User: A phenylalanine sits in a loop of my target, the electron transfer subunit of dihydroorotate dehydrogenase B (NAD(+)). How does this nanobody meet it?

Target: MDRKFLTIMRNEPVTHDTRFMELAGDCREITKPGQFLNIRLDGCFLRRPISIYDWTEDRVSILYKVVGKGTRQMADMHPGENLDVLLPLGNGFRTDLHGRKPVLIGGGIGMPPMYGVAKALRRDFPDLPVQVILGFNTAEDILPTEAFRKLDIEPVITTADGSAGMKGFVTDALEQTEQDYVFACGPEPMLRAVWPLAEDGQFSFEERMGCGFGACMGCSCRTKYGTKRICKDGPVLMREEIIW

Starting nanobody: EVQLLESGGGLVQAGDSLRLSCAASGRTDSLLAMGWFRQAPGKEREFVAAIEWLGGDPYYADSVKGRFTISRDNAKNTVYLQMNSLKPEDTAIYYCAAFSHWYDGDEPSEELFQYWGQGTQVTVSS

Predicted structure:
């Protein structure tokens, strides 16, 4: 983890309340999907923790919701301006996965880490079938999914109101899916509902960091092996260690 | 649960310096920030300074900017408030405060802070 001043290259809306931002600078320390960054904003008390969407050695991108003063300030910034960023934070997902049939489950703004996992699996295990389920409340909330299609993956979309894709929740689609390993990131109620349907897997509790959900959940989580700090020892927990 | 213990208060003359300490114990691994509030007689408690735990970024009330410095010792889970150029209007009970819950917080407010010390008196005579 290091403090860097990154240059805004792009800052564009992708839905009614969510934006895409691309930053340029030294990103060589980012090593795993599911890691995040913390952005300092002038006049704001706390840094904003935001999940990493995609990265290279000299670029990093994020998706963020506009929910308060800090993210509204971000939304008003332009290419060429610099951001004070701590990166990378978090343990990330372990993607060295042999002989499994994984399903990646993203709820809302939990989609970016699932893209990172999909990309890593496609790169390192090109013959591994990768299944992706993405859940949203309405069609208007659906984040761009073209990045998954470029990986030759067609995500299954669920919407709670049925306005696009399959009506229902990610668990409805998961119950129809043959799998033996689950990667999940999204709202805590979604993680709680997915957990009993997975015998093995990795679950990211990014909502506890306030990653675009607009709610403070604190930085710690109880596990059956003790309490972990989400920003240092998490946010990714193994399925078997989670306590509800 | 986090316990906070202040020290370093006392009686000083205008223009003097004083250093307050606040040691945190208990479940400190979840803290997001620590800082100081103060309450003068007959007034509402007001924010003084805070330091973000992860990045170490300080944040100051306008009334103390340039005179007070907040810092931390990560190994001891302790924050310090160095108070220089003290004025009689700085006379107050100084409370250490901390929190482990965070919501897109733009400005520190009393409601954000979950844990409080008992306070230490600072008196600045003219």
């Amino acid at each position: 983890m290091d403090r860097k001043f990154l240059t805004i290259m792009r800052n564009e809306p992708v839905t009614h309340d969510t934006r895409f931002m691309e930053l340029a600078g030294d990103c060589r320390e980012i090593t795993k999907p599911g890691q995040f960054l913390n952005i300092r904003l002038d006049g704001c008390f706390l840094r904003r923790p935001i999940s990493i969407y995609d990265w290279t050695e000299d670029r990093v991108s994020i998706l963020y919701k506009v929910v308060g003063k800090g993210t509204r300030q971000m939304a008003d910034m332009h290419p060429g301006e610099n951001l004070d960023v701590l990166l990378p934070l978090g343990n990330g997902f372990r993607t060295d996965l042999h002989g499994r049939k994984p399903v990646l489950i993203g709820g809302g703004i939990g989609m970016p880490p699932m893209y990172g996992v999909a990309k890593a699996l496609r790169r390192d295990f090109p013959d591994l079938p990768v299944q992706v389920i993405l859940g949203f409340n309405t069609a208007e909330d659906i984040l761009p999914t073209e990045a998954f299609r470029k990986l030759d993956i067609e995500p299954v979309i669920t919407t709670a109101d049925g306005s696009a894709g399959m009506k229902g929740f990610v668990t409805d689609a998961l119950e129809q899916t043959e799998q033996d390993y689950v990667f999940a990131c999204g709202p805590e109620p979604m993680l709680r509902a997915v957990w009993p349907l997975a015998e093995d897997g990795q679950f990211s509790f990014e909502e506890r960091m306030g990653c675009g959900f607009g709610a403070c959940m604190g930085c710690s989580c109880r596990t059956k092996y003790g309490t972990k700090r989400i920003c240092k020892d998490g946010p990714v927990l193994m399925r078997e260690e989670i306590i509800w | 649960e986090v316990q906070l213990l202040e020290s370093g208060g006392g009686l000083v003359q205008a223009g003097d310096s004083l250093r307050l300490s606040c040691a945190a114990s208990g479940r400190t691994d979840s803290l997001l920030a620590m800082g100081w509030f103060r309450q003068a007689p007959g007034k509402e408690r007001e924010f003084v300074a805070a330091i973000e735990w992860l990045g170490g970024d300080p944040y100051y009330a306008d009334s103390v900017k340039g005179r007070f410095t907040i810092s931390r010792d990560n190994a001891k889970n302790t924050v310090y408030l160095q108070m220089n150029s003290l004025k009689p209007e700085d006379t107050a009970i100084y409370y250490c405060a901390a929190f482990s819950h965070w919501y897109d917080g733009d400005e520190p407010s009393e409601e954000l802070f979950q844990y409080w010390g008992q306070g230490t008196q600072v008196t600045v005579s003219s």

Model: That residue is F45, with each chain numbered sequentially rather than by an antibody scheme. The binder's A50, Y59, F99, P108, L112 and F113 surround it, while acidic binder residues pair with nearby arginines. All structures and binding changes here are a model's predictions, not measurements.

User: With the starting design as the reference, what about E to V at position 52? This CDR2 glutamate forms a salt bridge with the target's R47.

Model: The variant is level with the reference in silico, so it is not kept. Valine only grazes the target's F45 and L46, suggesting the bridge is dispensable.

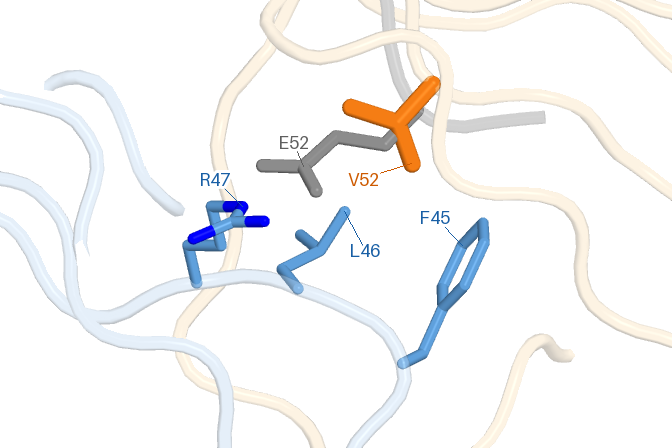
E to V at position 52 near target F45, L46 and R47, with the old side chain gray, the new one orange and target residues blue. Throughout, dashed lines are the polar contacts of just the one model drawn; only those that persist from model to model count as bonds in the text.

User: And S to N at position 30, in CDR1? Serine brushes the target's C219, S220 and R229.

Model: Performance in silico is about the same, and serine stays. Asparagine brushes the same residues, so one small polar group seems as good as the other.

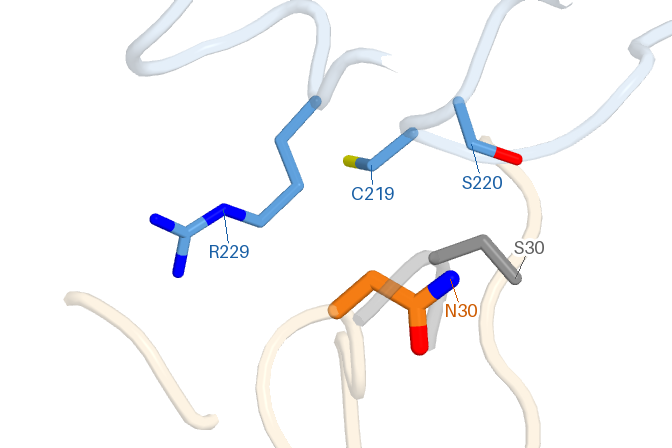
S to N at position 30, beside target C219, S220 and R229.

User: F to V at position 99? This CDR3 ring rests against the target's F45 and L46.

Model: It ties in silico, leaving the reference unchanged. Valine keeps only F45, but the binder's A33 now also meets that ring, perhaps compensating.

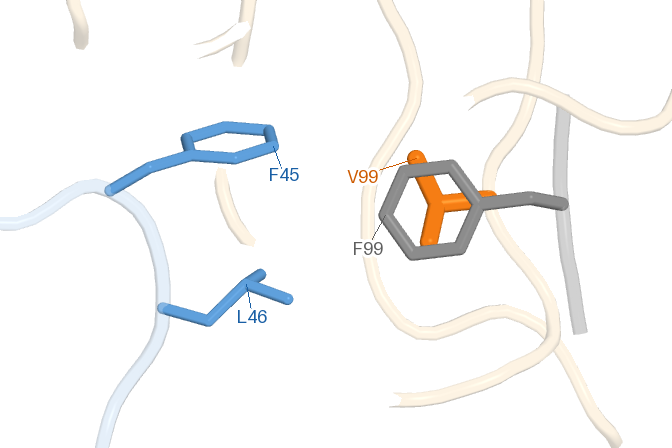
F to V at position 99, with target F45 and L46.

User: What of S to V at position 100 with D to R at position 104? In CDR3, serine skims the target's G218 and C219, and aspartate pairs with its R48.

Model: The pair underperforms badly in silico, with no reliable placement on the target. Arginine facing R48 could turn attraction into repulsion, though valine may share the blame.

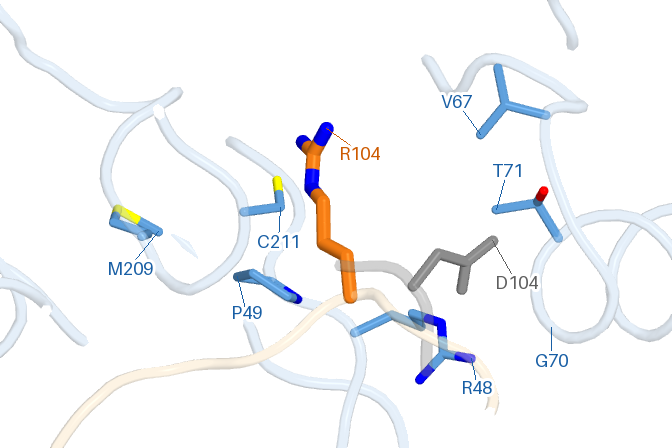
D to R at position 104, with target residues including R48, G70 and T71.

User: H to F at position 101? This CDR3 histidine lies against the target's C216 and M217.

Model: This variant underperforms by a wide margin in silico. Its binding arrangement is too uncertain to interpret, though a larger, nonpolar ring may fit poorly here.

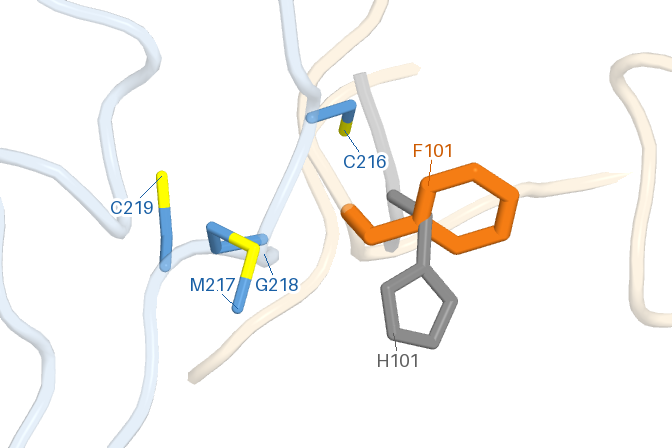
H to F at position 101, laid onto the reference pose near target C216, M217, G218 and C219.

User: L to I at position 32, in CDR1? Leucine contacts the target's C219.

Model: Isoleucine outperforms leucine in silico, and this variant becomes the reference. It packs against the target's L46 instead, probably because branching nearer the backbone suits that hydrophobic neighbour. The binder's E52 loses its salt bridge along the way.

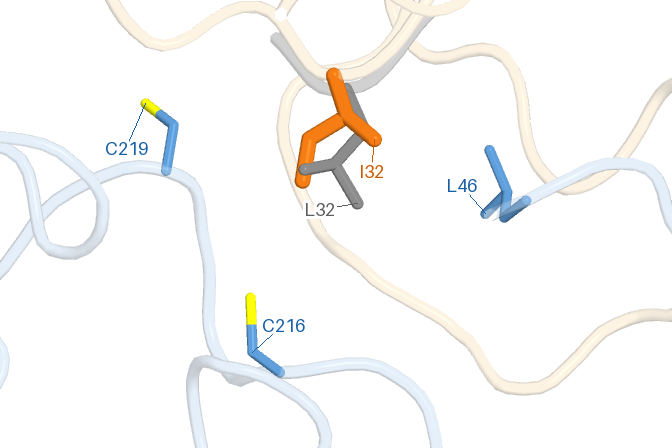
L to I at position 32, with target L46, C216 and C219.

User: G to H at position 55 with D to Y at position 104? The CDR2 glycine lightly touches the target's R47 and L86, and aspartate pairs with R48.

Model: Together they underperform severely in silico, and no dependable pose emerges. Losing the negative charge or crowding the glycine's space could each be responsible.

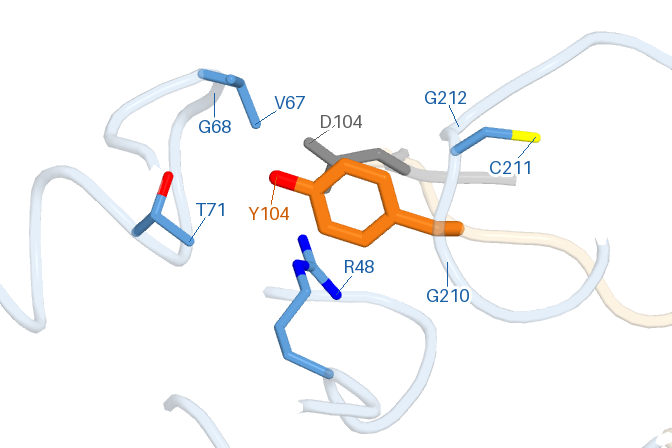
D to Y at position 104, with target residues including R48, G68 and T71.

User: D to F at position 29 with P to T at position 58? The CDR1 aspartate forms a salt bridge with the target's R229, while the CDR2 proline has no lasting contact.

Model: This variant greatly outperforms the reference in silico and replaces it. The binder shifts, F29 packs against the target's T227 and R229, and the binder's Y59 and W102 gain contacts with L46. An aromatic ring can lie along an arginine, which may explain the gain. T58 stays off the target but could relax the backbone, so neither change gets sole credit.

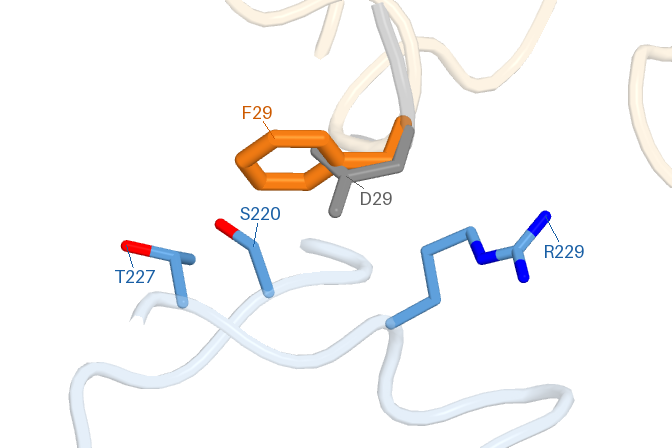
D to F at position 29, with the old binder laid onto the new pose near target S220, T227 and R229.

User: Y to L at position 59? This CDR2 tyrosine packs against the target's F45 and L46 and hydrogen-bonds to the L46 backbone.

Model: Leucine heavily underperforms tyrosine in silico. The pose moves, and leucine retains only F45. The site likely needs both the ring's reach and its hydroxyl.

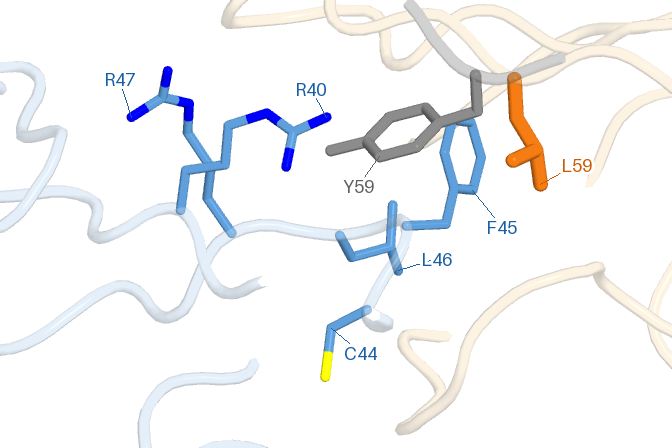
Y to L at position 59, with target R40, C44, F45, L46 and R47.

User: S to Y at position 100 with D to W at position 104? Serine skims the target's M217 to C219. Aspartate now pairs with R48 and hydrogen-bonds to the G68, G70 and T71 backbone and the T71 side chain.

Model: In silico, the variant underperforms by a long way. The binder shifts, Y100 finds no stable contact, and W104 lies against the target's R48 and M209 to G212. That packing probably cannot replace a carboxylate held at a helix start, although both changes may contribute.

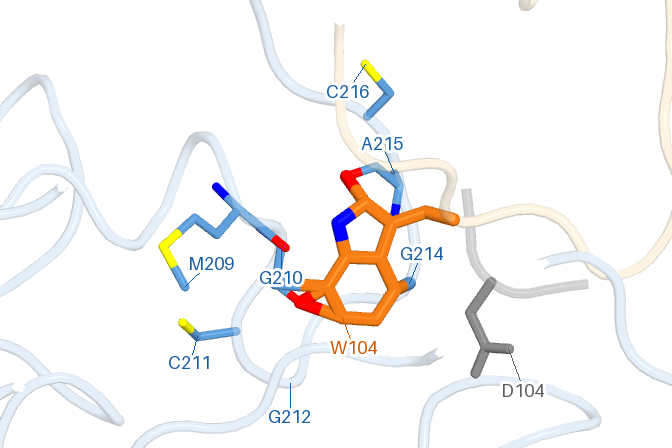
D to W at position 104, with target residues including M209, G210, C211 and G212.

User: H to K at position 101? In this reference, histidine only grazes the target's G218.

Model: Lysine underperforms sharply in silico. It brushes the target's C216 and G218, while the binder's D104 loses its hold on G68. Since phenylalanine also fares poorly, histidine may support the loop's shape.

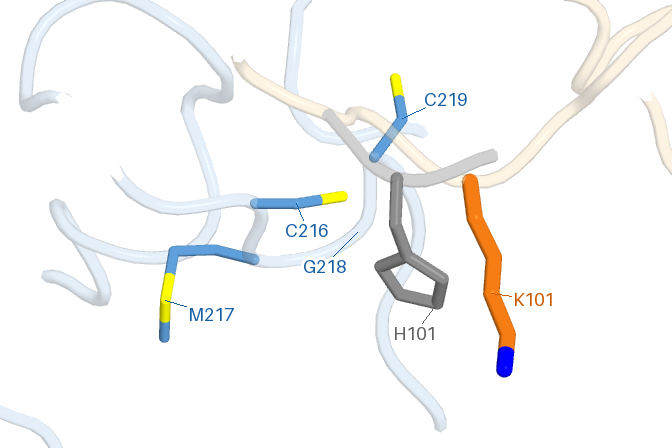
H to K at position 101, beside target C216, M217, G218 and C219.

User: F to Y at position 99 with S to T at position 100? Phenylalanine touches the target's F45 and L46, and serine skims M217 to C219.

Model: The result is a large underperformance in silico. Y99 keeps L46 but loses F45, and T100 makes no consistent contact. The hydroxyl may be unwelcome in this hydrophobic cluster, but its effect cannot be separated from threonine's.

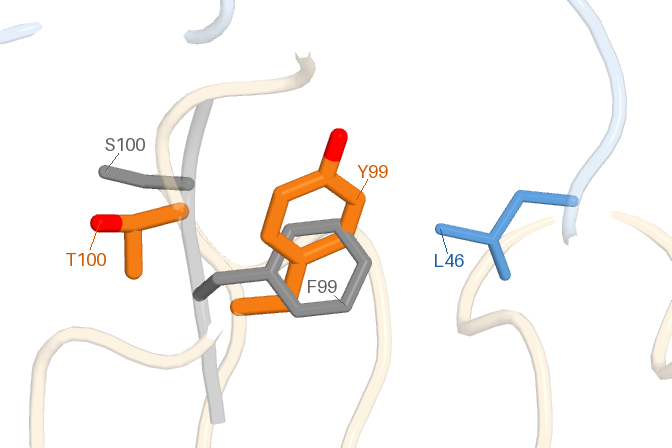
F to Y at position 99 and S to T at position 100, with the old binder laid onto the new pose near target L46.

User: I to V at position 32? Isoleucine packs against the target's L46 and M217.

Model: Valine underperforms in silico. One carbon shorter, it scarcely reaches either residue, so length seems to matter alongside branching.

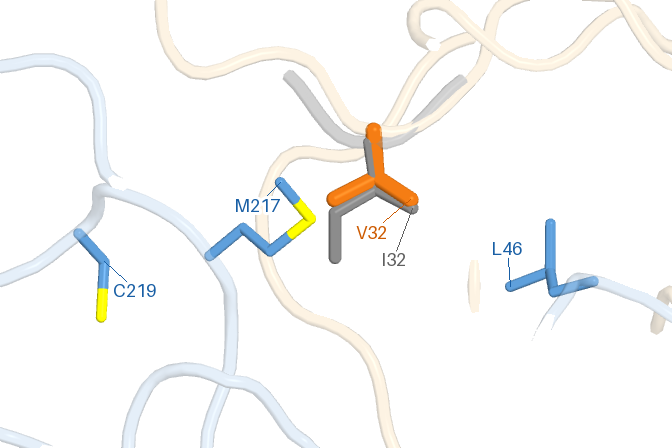
I to V at position 32, with target L46, M217 and C219.

User: F to W at position 99, where the ring meets the target's F45 and L46?

Model: Tryptophan underperforms markedly in silico. It keeps both contacts, but the binder's L112 leaves F45, W102 leaves R48, and E107 loses its salt bridge with the target's K69. As valine is tolerated in the starting design, excess bulk is the likely problem.

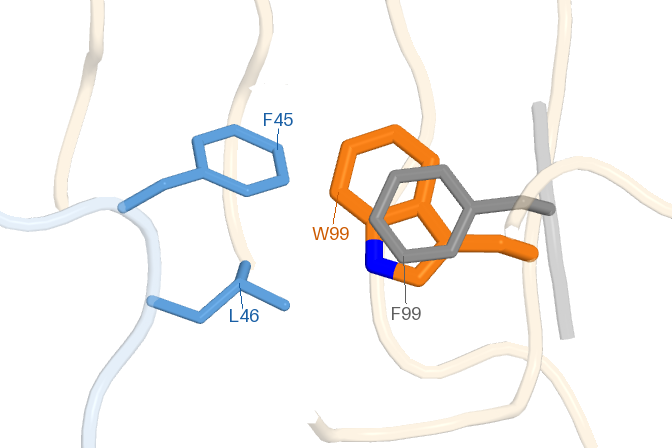
F to W at position 99, against target F45 and L46.

User: I to L at position 32 with Y to I at position 103? Isoleucine contacts the target's L46 and M217, while the CDR3 tyrosine has no regular partner.

Model: This combination underperforms the reference in silico. L32 returns to the target's C219, and I103 just touches C216. Losing the L46 packing fits the earlier preference for isoleucine, though position 103 may also matter.

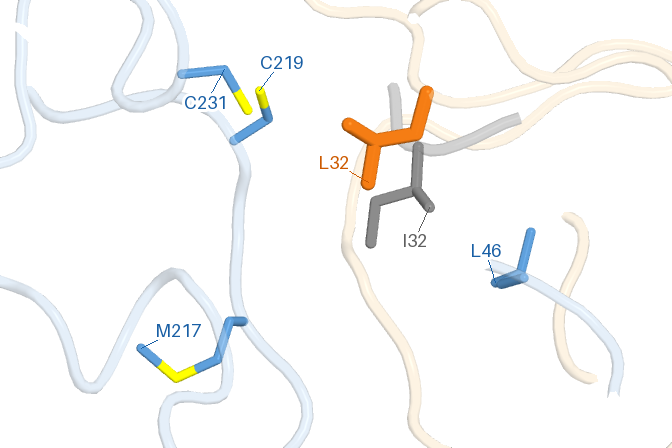
I to L at position 32, with target L46, M217, C219 and C231.

User: Y to S at position 103 alone, where tyrosine makes no lasting target contact?

Model: It underperforms substantially in silico. Serine makes none either, so direct contacts don't explain this. The neighbouring D104 loses hydrogen bonds to the target's G68 and G70, hinting that tyrosine braces CDR3.

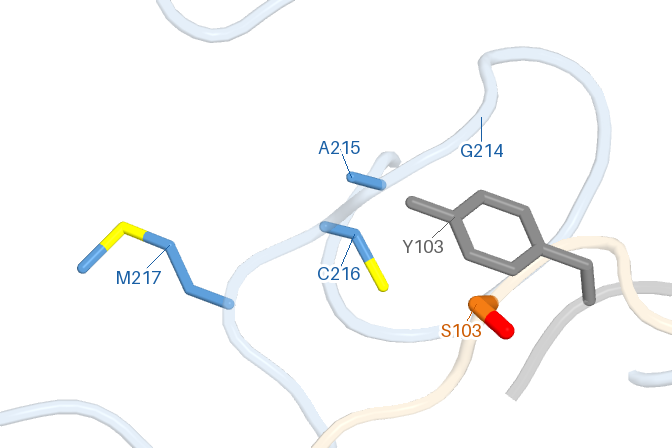
Y to S at position 103, near target G214, A215, C216 and M217.

User: Which design comes out best, and what does this target want?

Model: The best carries L to I at position 32, D to F at position 29 and P to T at position 58. It far outperforms the start in silico, with moderate confidence in its predicted interface.

Final nanobody: EVQLLESGGGLVQAGDSLRLSCAASGRTFSLIAMGWFRQAPGKEREFVAAIEWLGGDTYYADSVKGRFTISRDNAKNTVYLQMNSLKPEDTAIYYCAAFSHWYDGDEPSEELFQYWGQGTQVTVSS

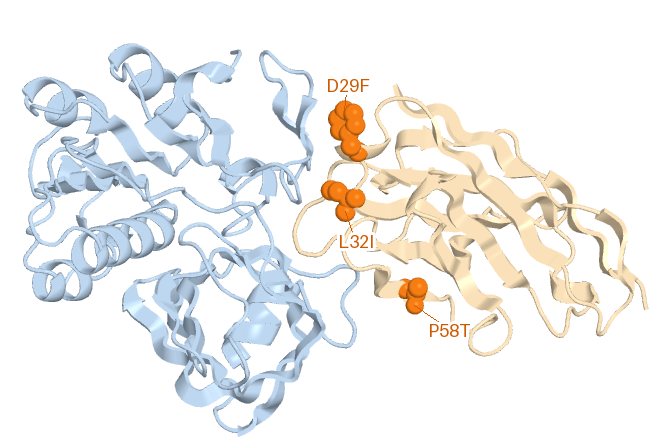
The final complex, with the target pale blue, the binder pale orange and side chains that differ from the start as orange spheres.

The predictions favor a closely fitted hydrophobic surface around the target's F45 and L46. On the binder, that means isoleucine at 32, tyrosine at 59 for packing and a backbone hydrogen bond, and a nonpolar residue no larger than phenylalanine at 99, supported by A50, W102, P108 and L112. They also favor F29 against the target's T227 and R229, though only as tested with T58.

Around that core, acidic binder residues meet the target's positive charges: D57 with R40 and R47, E107 with K69, and D104 with R48 and the nearby helix start. Every variant lacking D104 fares far worse, although each carries a second change.

The predictions favor keeping the binder's H101 and Y103 despite their sparse contacts, and avoiding extra bulk at 99, a shorter side chain at 32, leucine at 59, or a large or positive residue at 104.